The starting design is an antibody Fv modelled against D-3-phosphoglycerate dehydrogenase from Pseudomonadota. Its heavy-chain loops lie along a target helix and the neighboring strand, while its light-chain loops meet the turn between them. Every structure and binding outcome here is computed, with no experiment behind it.

Target: MNFPEVSLPLHGGRRLMHIHENRPGVLTALNQIFADQGVNIAAQYLQTSARMGYVVIDIEADSDVAEKALLAMKAIPGTIRARLLY

Starting design: VH: EVQLVESGGGLVKPGGSLRLSCAASGFTFSDNSMNWVRQAPGKGLEWVGRIRTKLFGYPTDYAAPVKGRFTISRDDSKNTLYLQMNSLKSEDTAVYYCTTVDYSASYYNNFIYWGQGTLVTVSS VL: QSVLTQPPSVSGAPGQRVTISCTGSSSNIGSGSNVYWYQQLPGTAPKLIIYGYDKRPSGVPDRFSASKSGPSASLAITGLQAEDEADYYCQSHDSSLNGAPVFGTGTKVTVL

The two are predicted to dock like this:
Amino acid sequence: MNFPEVSLPLHGGRRLMHIHENRPGVLTALNQIFADQGVNIAAQYLQTSARMGYVVIDIEADSDVAEKALLAMKAIPGTIRARLLY
Amino acid sequence: EVQLVESGGGLVKPGGSLRLSCAASGFTFSDNSMNWVRQAPGKGLEWVGRIRTKLFGYPTDYAAPVKGRFTISRDDSKNTLYLQMNSLKSEDTAVYYCTTVDYSASYYNNFIYWGQGTLVTVSS
Amino acid sequence: QSVLTQPPSVSGAPGQRVTISCTGSSSNIGSGSNVYWYQQLPGTAPKLIIYGYDKRPSGVPDRFSASKSGPSASLAITGLQAEDEADYYCQSHDSSLNGAPVFGTGTKVTVL
């Protein structure tokens, strides 16, 4: 499986990935996780098919904040996979 | 046009209870986390608590001074946020605002919509 | 009991530049959490003027700008005008408190 090519990461940033069923409300739920934690999203890349969505999210956060966000991302209904890439 | 209108403020004695409401319109209420923020007369802003959406099971978070005494709830069918305040203290005297974030506008969230507030006075 | 520290007051003459500091900790601003700024005119609800840490909502003049570095943030007002006389609050989220919003102590800006 080939991931989309993404620009160089921001200095000191973290990169997360979320793969999900293409269903209503998943992007809103992702945005709520970062919003309710005050996490700055430096970049976001989306790719969607009829069955699945794929999001790469660059955030400015410490590892503790990134790990908490990852746990919340995994809890979203329709999540297939979520990972902290670096 | 987004509107948030708080109500239910008034004078109450220490140890008493009061229930505040916040009527929302102009956005999809059920998709938004909702917050209470208070401001004592002549003082700064203090976050009170929040309730998230049905998608997450309506979890609540509270500031330490109000934990165990205040309860936030919501009725998505009525587009209404509630704050039940029990065991009130003089320190709870404040204007209480409801506020929310515009999740549809950007990935950089903020408290952009505010009501005009309702005054709660806790005094003997 | 997390709070962001601001100077109680700053002042400037019309046309001058003023800055307001906002000092947090490693669990809020220092963790990379966003910083927001609010203007509160007397007798009114707060109004969001900076989000993200440096972005302005529509309708906010570009003489308002902000930045952050480490655990601290700063709001700058250039070309100070009489209507800028207000209380200003910074706000972030604290990871040690499950992302709870935390406000600054507030700064009164006086236009001389």
């Amino acid at each position: 499986m080939n991931f989309p090519e993404v620009s160089l990461p921001l200095h000191g940033g973290r990169r997360l990935m979320h793969i999900h069923e293409n269903r209503p409300g998943v992007l809103t739920a992702l945005n709520q996780i970062f919003a309710d934690q005050g996490v700055n999203i430096a970049a976001q890349y989306l790719q969607t098919s009829a069955r699945m969505g794929y999001v790469v999210i660059d955030i400015e956060a410490d590892s503790d904040v990134a790990e908490k966000a990852l746990l919340a991302m995994k809890a979203i209904p329709g999540t297939i996979r979520a990972r902290l890439l670096y | 046009e987004v509107q948030l209108v708080e109500s239910g403020g008034g004078l109450v004695k220490p140890g008493g209870s009061l229930r505040l409401s916040c009527a929302a319109s102009g956005f999809t209420f059920s998709d938004n986390s909702m917050n209470w923020v208070r401001q004592a007369p002549g003082k700064g802003l203090e976050w009170v608590g929040r309730i998230r959406t049905k998608l997450f099971g309506y979890p609540t978070d509270y500031a330490a001074p109000v934990k165990g005494r205040f309860t936030i709830s919501r009725d998505d069918s009525k587009n209404t946020l509630y704050l039940q305040m029990n065991s009130l203290k003089s320190e709870d005297t404040a204007v209480y605002y409801c506020t929310t974030v515009d999740y549809s506008a950007s990935y950089y969230n903020n408290f952009i919509y505010w009501g005009q507030g309702t005054l709660v006075t806790v005094s003997s | 009991q997390s709070v962001l520290t601001q100077p109680p007051s700053v002042s400037g003459a019309p046309g001058q530049r003023v800055t307001i500091s906002c000092t947090g900790s490693s669990s809020n601003i220092g963790s990379g959490s966003n910083v927001y700024w609010y203007q509160q005119l007397p007798g009114t609800a707060p109004k969001l003027i900076i989000y993200g840490y440096d972005k302005r909502p529509s309708g906010v003049p570009d003489r308002f700008s902000a930045s952050k570095s480490g655990p601290s943030a700063s709001l700058a007002i250039t070309g100070l005008q009489a209507e800028d006389e207000a209380d200003y609050y910074c706000q972030s989220h604290d990871s040690s408190l499950n992302g709870a919003p935390v406000f600054g102590t507030g700064t009164k800006v006086t236009v001389l």

Numbering runs sequentially along each chain. Heavy-chain S33, R50, R52 and Y103 converge on target D36, and light-chain N34 pairs with the backbone of target G38. Each variant is compared with the parent, the best design so far.

## Variant 1

Q: Heavy-chain L55 rests on target A29 and P77, while heavy-chain V101 and N110 make no lasting contact. Would L55V+V101I+N110F outcompete the parent?

A: Plausibly yes: it is predicted to bind better and becomes the parent. V55 only grazes its partners, but I101 reaches target A35, and F110 covers A35 and I41. Heavy-chain Y103 loses its hydrogen bond to target D36. Burying more nonpolar surface probably helps, though no single mutation can take the credit.

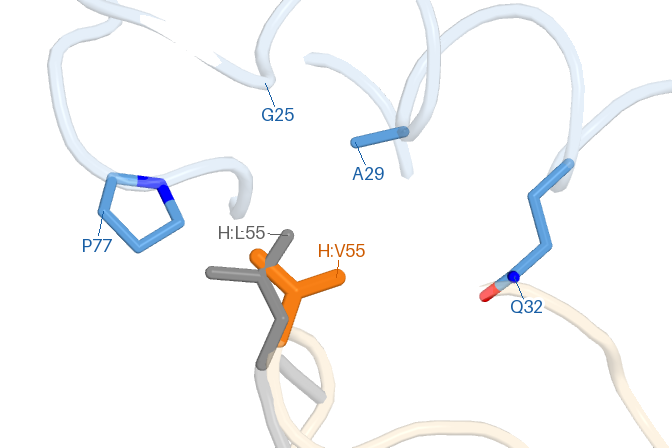
Heavy-chain L55V near target A29 and P77, with the old side chain gray, the new one orange and target residues blue. The close-ups each come from a single predicted structure, whose polar contacts are dashed; the text goes by what most predictions agree on, which may be fewer bonds.

## Variant 2

Q: Heavy-chain S104 has no stable contact, and light-chain S33 brushes target Q37 and G38. Suppose we introduce heavy-chain S104D + light-chain S33A: what happens?

A: Predicted binding increases, and both mutations carry forward. D104 stays off the target and A33 merely brushes G38, so the effect may be indirect. Heavy-chain Y103 shifts from target Q32 and A35 to I41, and new hydrogen bonds link heavy-chain N109 to target N40 and light-chain N98 to target Q37.

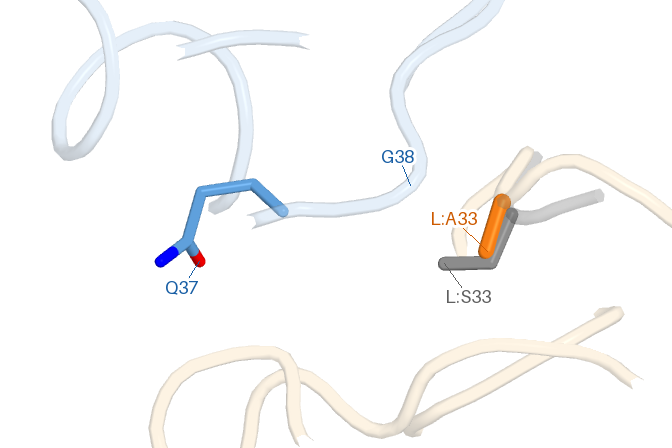
Light-chain S33A beside target Q37 and G38.

## Variant 3

Q: Heavy-chain R50 hydrogen-bonds to the backbone of target D36, and the light-chain S95 backbone bonds to target K68. Does heavy-chain R50S + light-chain S95G reduce affinity?

A: Yes, predicted affinity falls sharply. No reliable binding pose emerges. Serine probably cannot match arginine's reach, and glycine may loosen the light-chain loop.

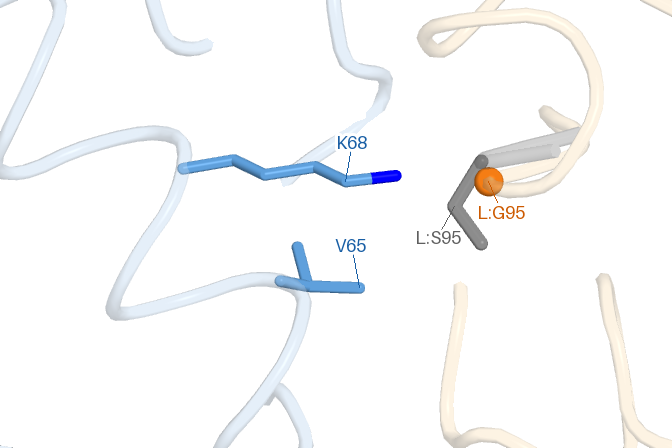
Light-chain S95G, laid onto the parent's pose, with target V65 and K68.

## Variant 4

Q: Heavy-chain N32 skims target Q32, while light-chain N34 lies against target G38, bonded backbone to backbone. What would you anticipate from heavy-chain N32D + light-chain N34S?

A: A steep predicted decline, with the pose left uncertain. Serine retains the backbone atoms, so the asparagine side chain may matter for fit, or the new negative charge may be unwelcome.

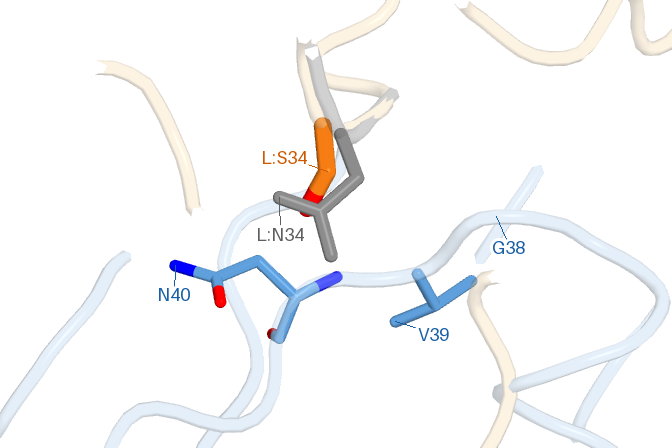
Light-chain N34S, overlaid on the parent's pose, with target G38, V39 and N40.

## Variant 5

Q: Heavy-chain D31 rests on target T28, and light-chain Y53 grazes target N40 and E60. Does heavy-chain D31Y + light-chain Y53N cost us anything?

A: Predicted binding holds about level, and the parent stays. Y31 still meets T28, while N53 makes no lasting contact. Both positions seem to tolerate these substitutions, unless their effects cancel.

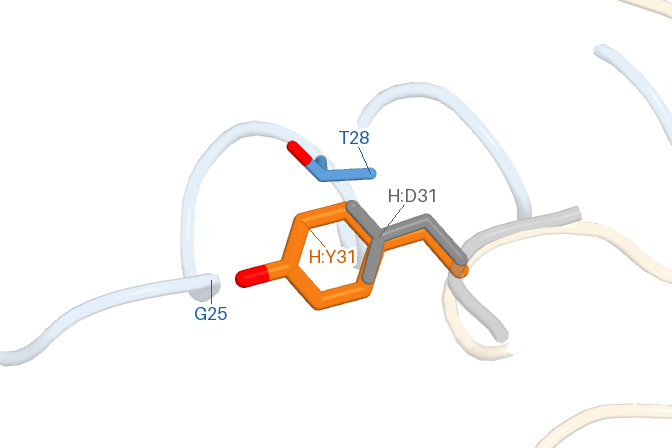
Heavy-chain D31Y near target G25 and T28.

## Variant 6

Q: Recall that heavy-chain N32 skims target Q32 and light-chain S95 bonds to target K68. How does heavy-chain N32D + light-chain S95G stack up against the parent?

A: Far behind in predicted binding. D32 still skims Q32, G95 loses the hydrogen bond, and heavy-chain Y103 leaves target I41. Added loop flexibility could contribute, but neither mutation has been tested alone.

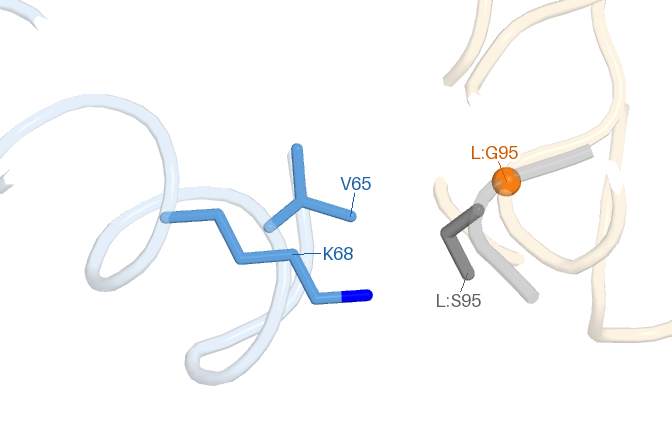
Light-chain S95G beside target V65 and K68.

## Variant 7

Q: Heavy-chain S33 hydrogen-bonds to target D36, and light-chain N34 holds target G38. Would heavy-chain S33E + light-chain N34S outcompete the parent?

A: No, it is predicted to lose badly. The model cannot place it confidently. Glutamate would bring a negative charge beside D36, a likely repulsion, although N34S also shares suspicion.

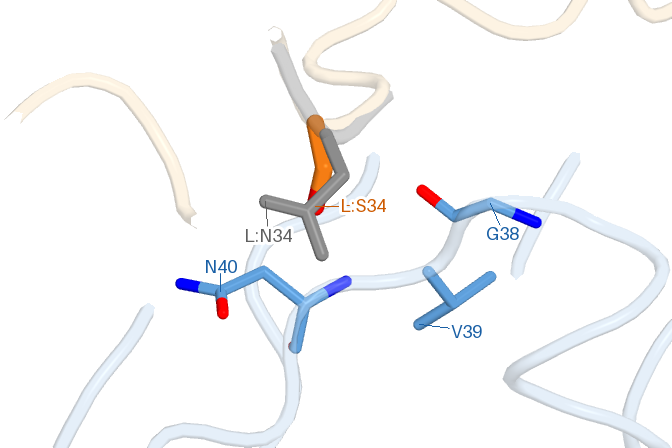
Light-chain N34S, superimposed on the parent's pose, with target G38, V39 and N40.

## Variant 8

Q: Heavy-chain S33 bonds to target D36, and heavy-chain F56 covers target I33 and I76. Heavy-chain Y103 contacts target N31 and I41 and bonds to Q44. What happens with S33A+F56V+Y103Q?

A: Computed binding decreases greatly, and no dependable pose remains. Removing a hydroxyl and two aromatic rings probably sacrifices both hydrogen bonding and nonpolar coverage.

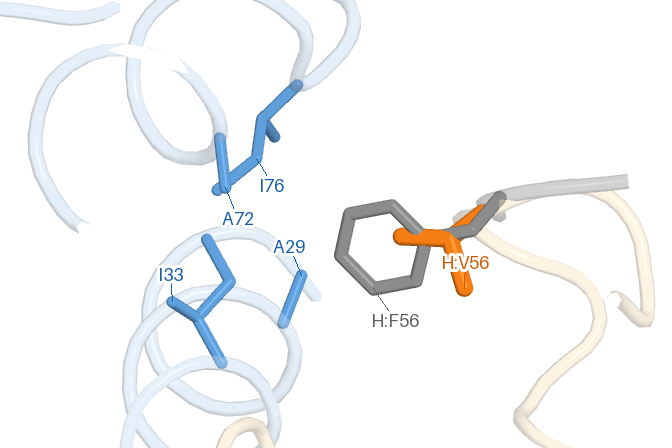
Heavy-chain F56V, laid onto the parent's pose, with target A29, I33, A72 and I76.

## Variant 9

Q: Heavy-chain I101 sits on target A35, and light-chain Y53 grazes target N40 and E60. Does heavy-chain I101L + light-chain Y53W reduce affinity?

A: Yes, modelled affinity drops substantially. W53 settles against E60, but L101 leaves A35. Heavy-chain Y103 trades target N31 and I41 for N40, and heavy-chain N109 loses its bond to N40. Leucine's different branching or tryptophan's bulk may displace the heavy-chain loop.

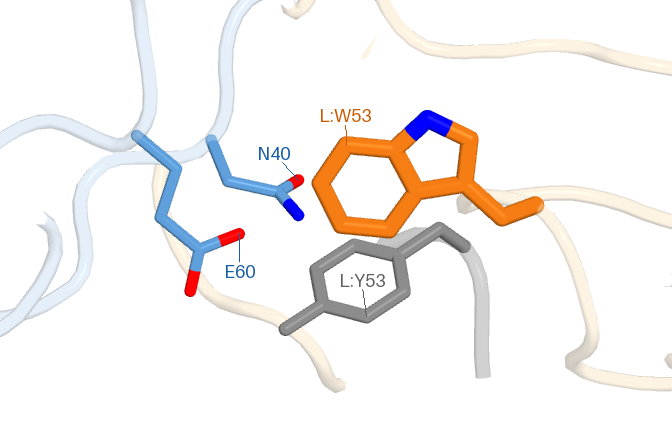
Light-chain Y53W beside target N40 and E60.

## Variant 10

Q: Heavy-chain N109 bonds to target N40, heavy-chain F110 covers target N31, F34, A35 and I41, and light-chain G32 brushes target E60 and A61. What would you expect from heavy-chain N109K+F110K + light-chain G32N?

A: A large predicted decline, without a trustworthy pose. Lysine at 110 would put charge against a mostly nonpolar patch, one plausible cause among the three mutations.

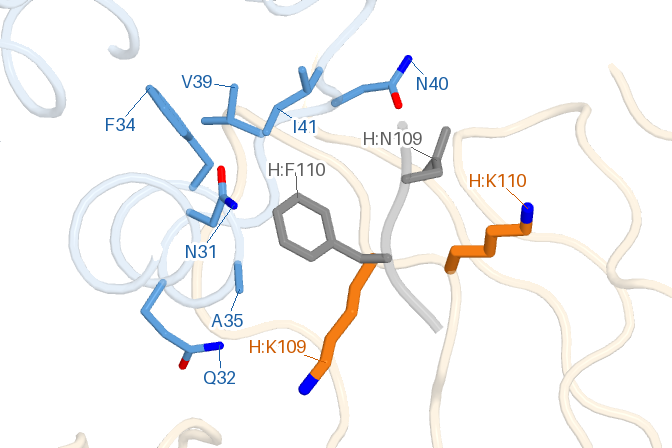
Heavy-chain N109K+F110K, overlaid on the parent's pose, with target N31, F34, A35, N40 and I41.

## Variant 11

Q: Heavy-chain Y103 contacts target N31, I41 and Q44, while light-chain N34 holds target G38. Does heavy-chain Y103S + light-chain N34M cost us anything?

A: Yes, predicted binding suffers heavily. The pose is unresolved. Serine likely falls short of tyrosine's partners, and methionine may fit the target's turn poorly.

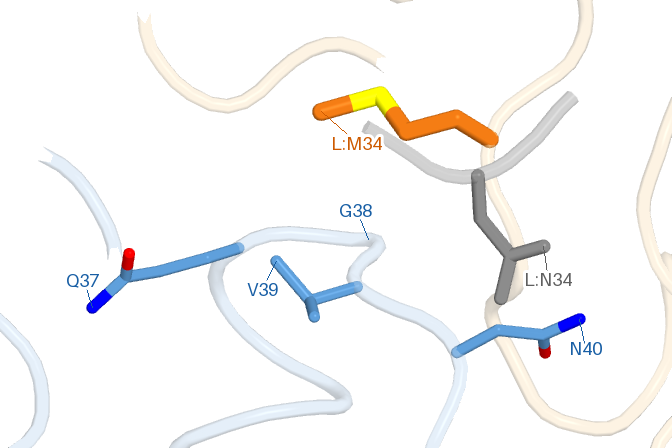
Light-chain N34M near target Q37, G38, V39 and N40.

## Variant 12

Q: Light-chain N34 pairs with target G38, and light-chain N98 hydrogen-bonds to target Q37 through backbone and side chain. How does N34S+N98R compare with the parent?

A: Far behind, by prediction, with no convincing pose. Arginine may be too long to reproduce the Q37 bonding, and N34S recurs as a suspect.

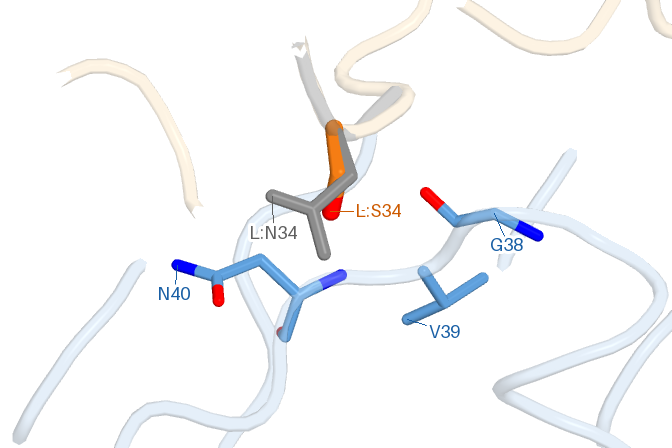
Light-chain N34S, laid onto the parent's pose, with target G38, V39 and N40.

## Variant 13

Q: Heavy-chain I101 rests on target A35, while heavy-chain A105 has no lasting contact. Would I101M+A105P outcompete the parent?

A: Plausibly yes: predicted binding improves, and this becomes the parent. M101 keeps A35, and P105 stays off the target. Light-chain N34 gains a bond to the target V39 backbone, and light-chain framework K68 forms a salt bridge with target E60. In exchange, N34 stops packing against target G38, heavy-chain Y103 leaves target I41, and light-chain S31 loses a backbone bond to target D62. Flexible methionine may fit better, or proline may steady the loop.

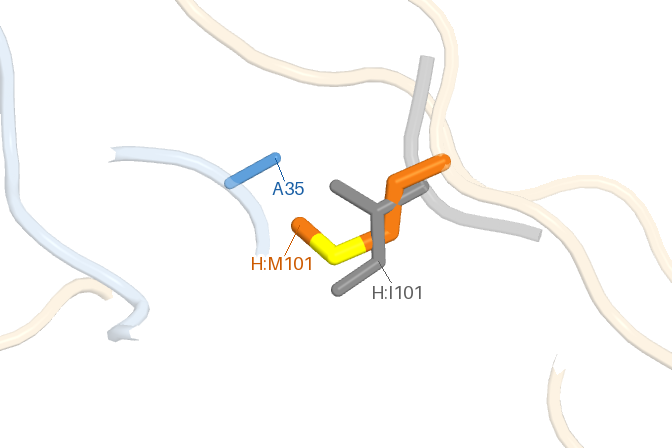
Heavy-chain I101M beside target A35.

## Variant 14

Q: Heavy-chain S33 bonds to target Q32 and D36, heavy-chain R50 also holds D36, and heavy-chain Y108 lies across target I41, A43 and Q44. What happens with S33K+R50E+Y108L?

A: Predicted binding decreases steeply, leaving no credible pose. Glutamate likely repels D36, lysine may crowd it, and leucine offers the strand less surface.

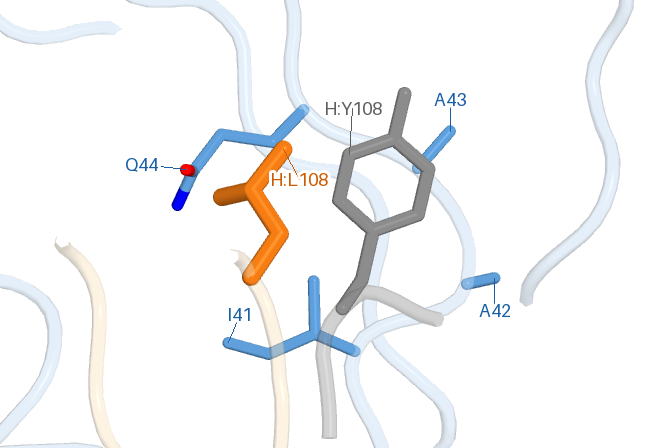
Heavy-chain Y108L, superimposed on the parent's pose, with target I41, A42, A43 and Q44.

## Variant 15

Q: Heavy-chain D31 meets target T28, heavy-chain F56 covers target A29, I33 and I76, and heavy-chain Y103 contacts target N31 and Q44. Does D31S+F56W+Y103L reduce affinity?

A: Yes, computed affinity falls markedly. W56 trades A29 for target A72, while S31 and L103 make only glancing contacts. Heavy-chain Y108 gains a backbone bond to target I41 but leaves A43, and the light-chain links to target V39 and E60 disappear. Losing tyrosine's bond to Q44, or accommodating a larger ring at 56, may shift the interface.

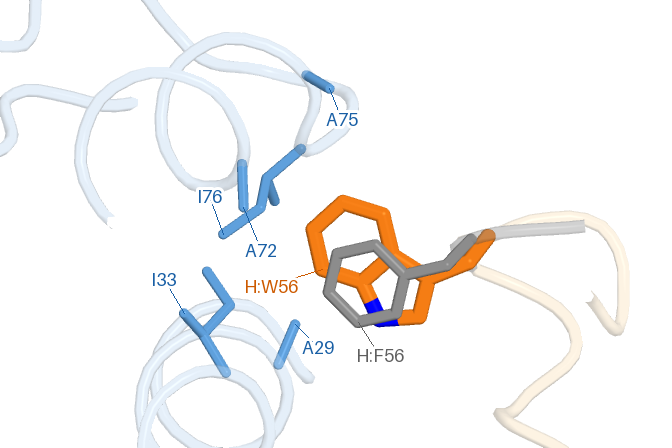
Heavy-chain F56W with target A29, I33, A72 and I76.

## Variant 16

Q: Heavy-chain F110 covers target N31, A35 and I41, light-chain N34 engages target G38 through N40, and light-chain G99 brushes target D36 and Q37. What would you anticipate from heavy-chain F110L + light-chain N34T+G99L?

A: A severe predicted decline, with no secure pose. Leucine may underfill the space at 110 and crowd it at 99, while threonine may miss asparagine's bond to V39.

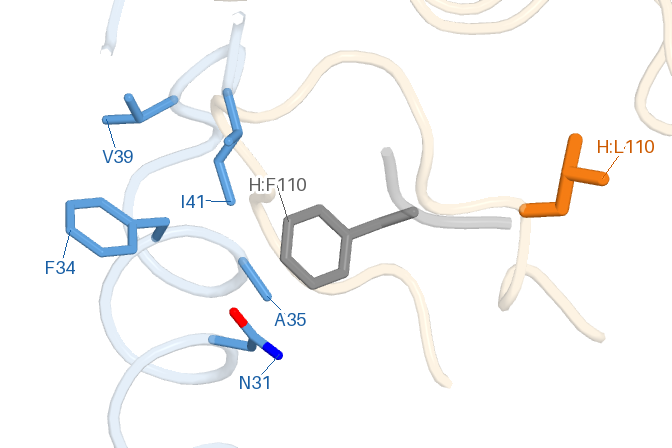
Heavy-chain F110L, laid onto the parent's pose, with target N31, F34, A35 and I41.

## What the target wants

Variant 13 is the overall best, predicted to bind far better than the start, with a confidently modelled interface. It carries heavy-chain L55V+V101M+S104D+A105P+N110F and light-chain S33A.

Final design: VH: EVQLVESGGGLVKPGGSLRLSCAASGFTFSDNSMNWVRQAPGKGLEWVGRIRTKVFGYPTDYAAPVKGRFTISRDDSKNTLYLQMNSLKSEDTAVYYCTTMDYDPSYYNFFIYWGQGTLVTVSS VL: QSVLTQPPSVSGAPGQRVTISCTGSSSNIGSGANVYWYQQLPGTAPKLIIYGYDKRPSGVPDRFSASKSGPSASLAITGLQAEDEADYYCQSHDSSLNGAPVFGTGTKVTVL

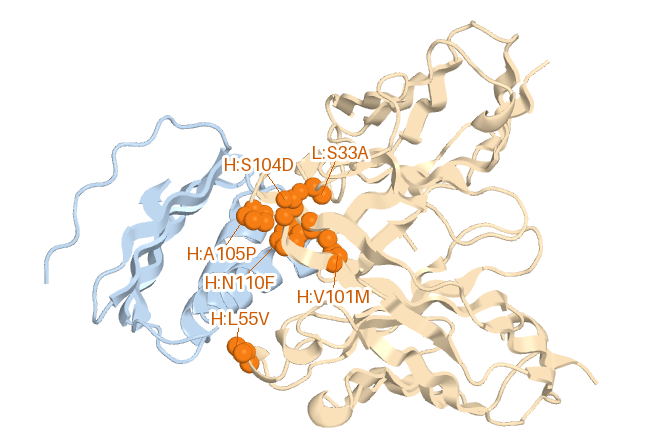
The final complex, with the target pale blue, the binder pale orange and side chains that differ from the start as orange spheres.

The predictions favor a small hydroxyl at heavy-chain 33 and arginines at 50 and 52 around target D36. They also favor nonpolar coverage from the heavy chain: F56 on target A29, I33 and I76, M101 and F110 on A35, and tyrosines 103 and 108 reaching the strand around Q44. On the light chain, they favor asparagines at 34 and 98 for the target's Q37 to N40 stretch, with H93 alongside and K68 facing target E60.

Because mutations always came in groups, individual preferences remain inferences. The predictions argue against acids near target D36, charge on the A35 and I41 patch, and shrinking the interface aromatics. Every variant replacing light-chain N34 fared much worse, as did those containing heavy-chain N32D or light-chain S95G. The favored designs keep the polar anchors and change residues that initially had little or no hydrogen-bonding role at the interface.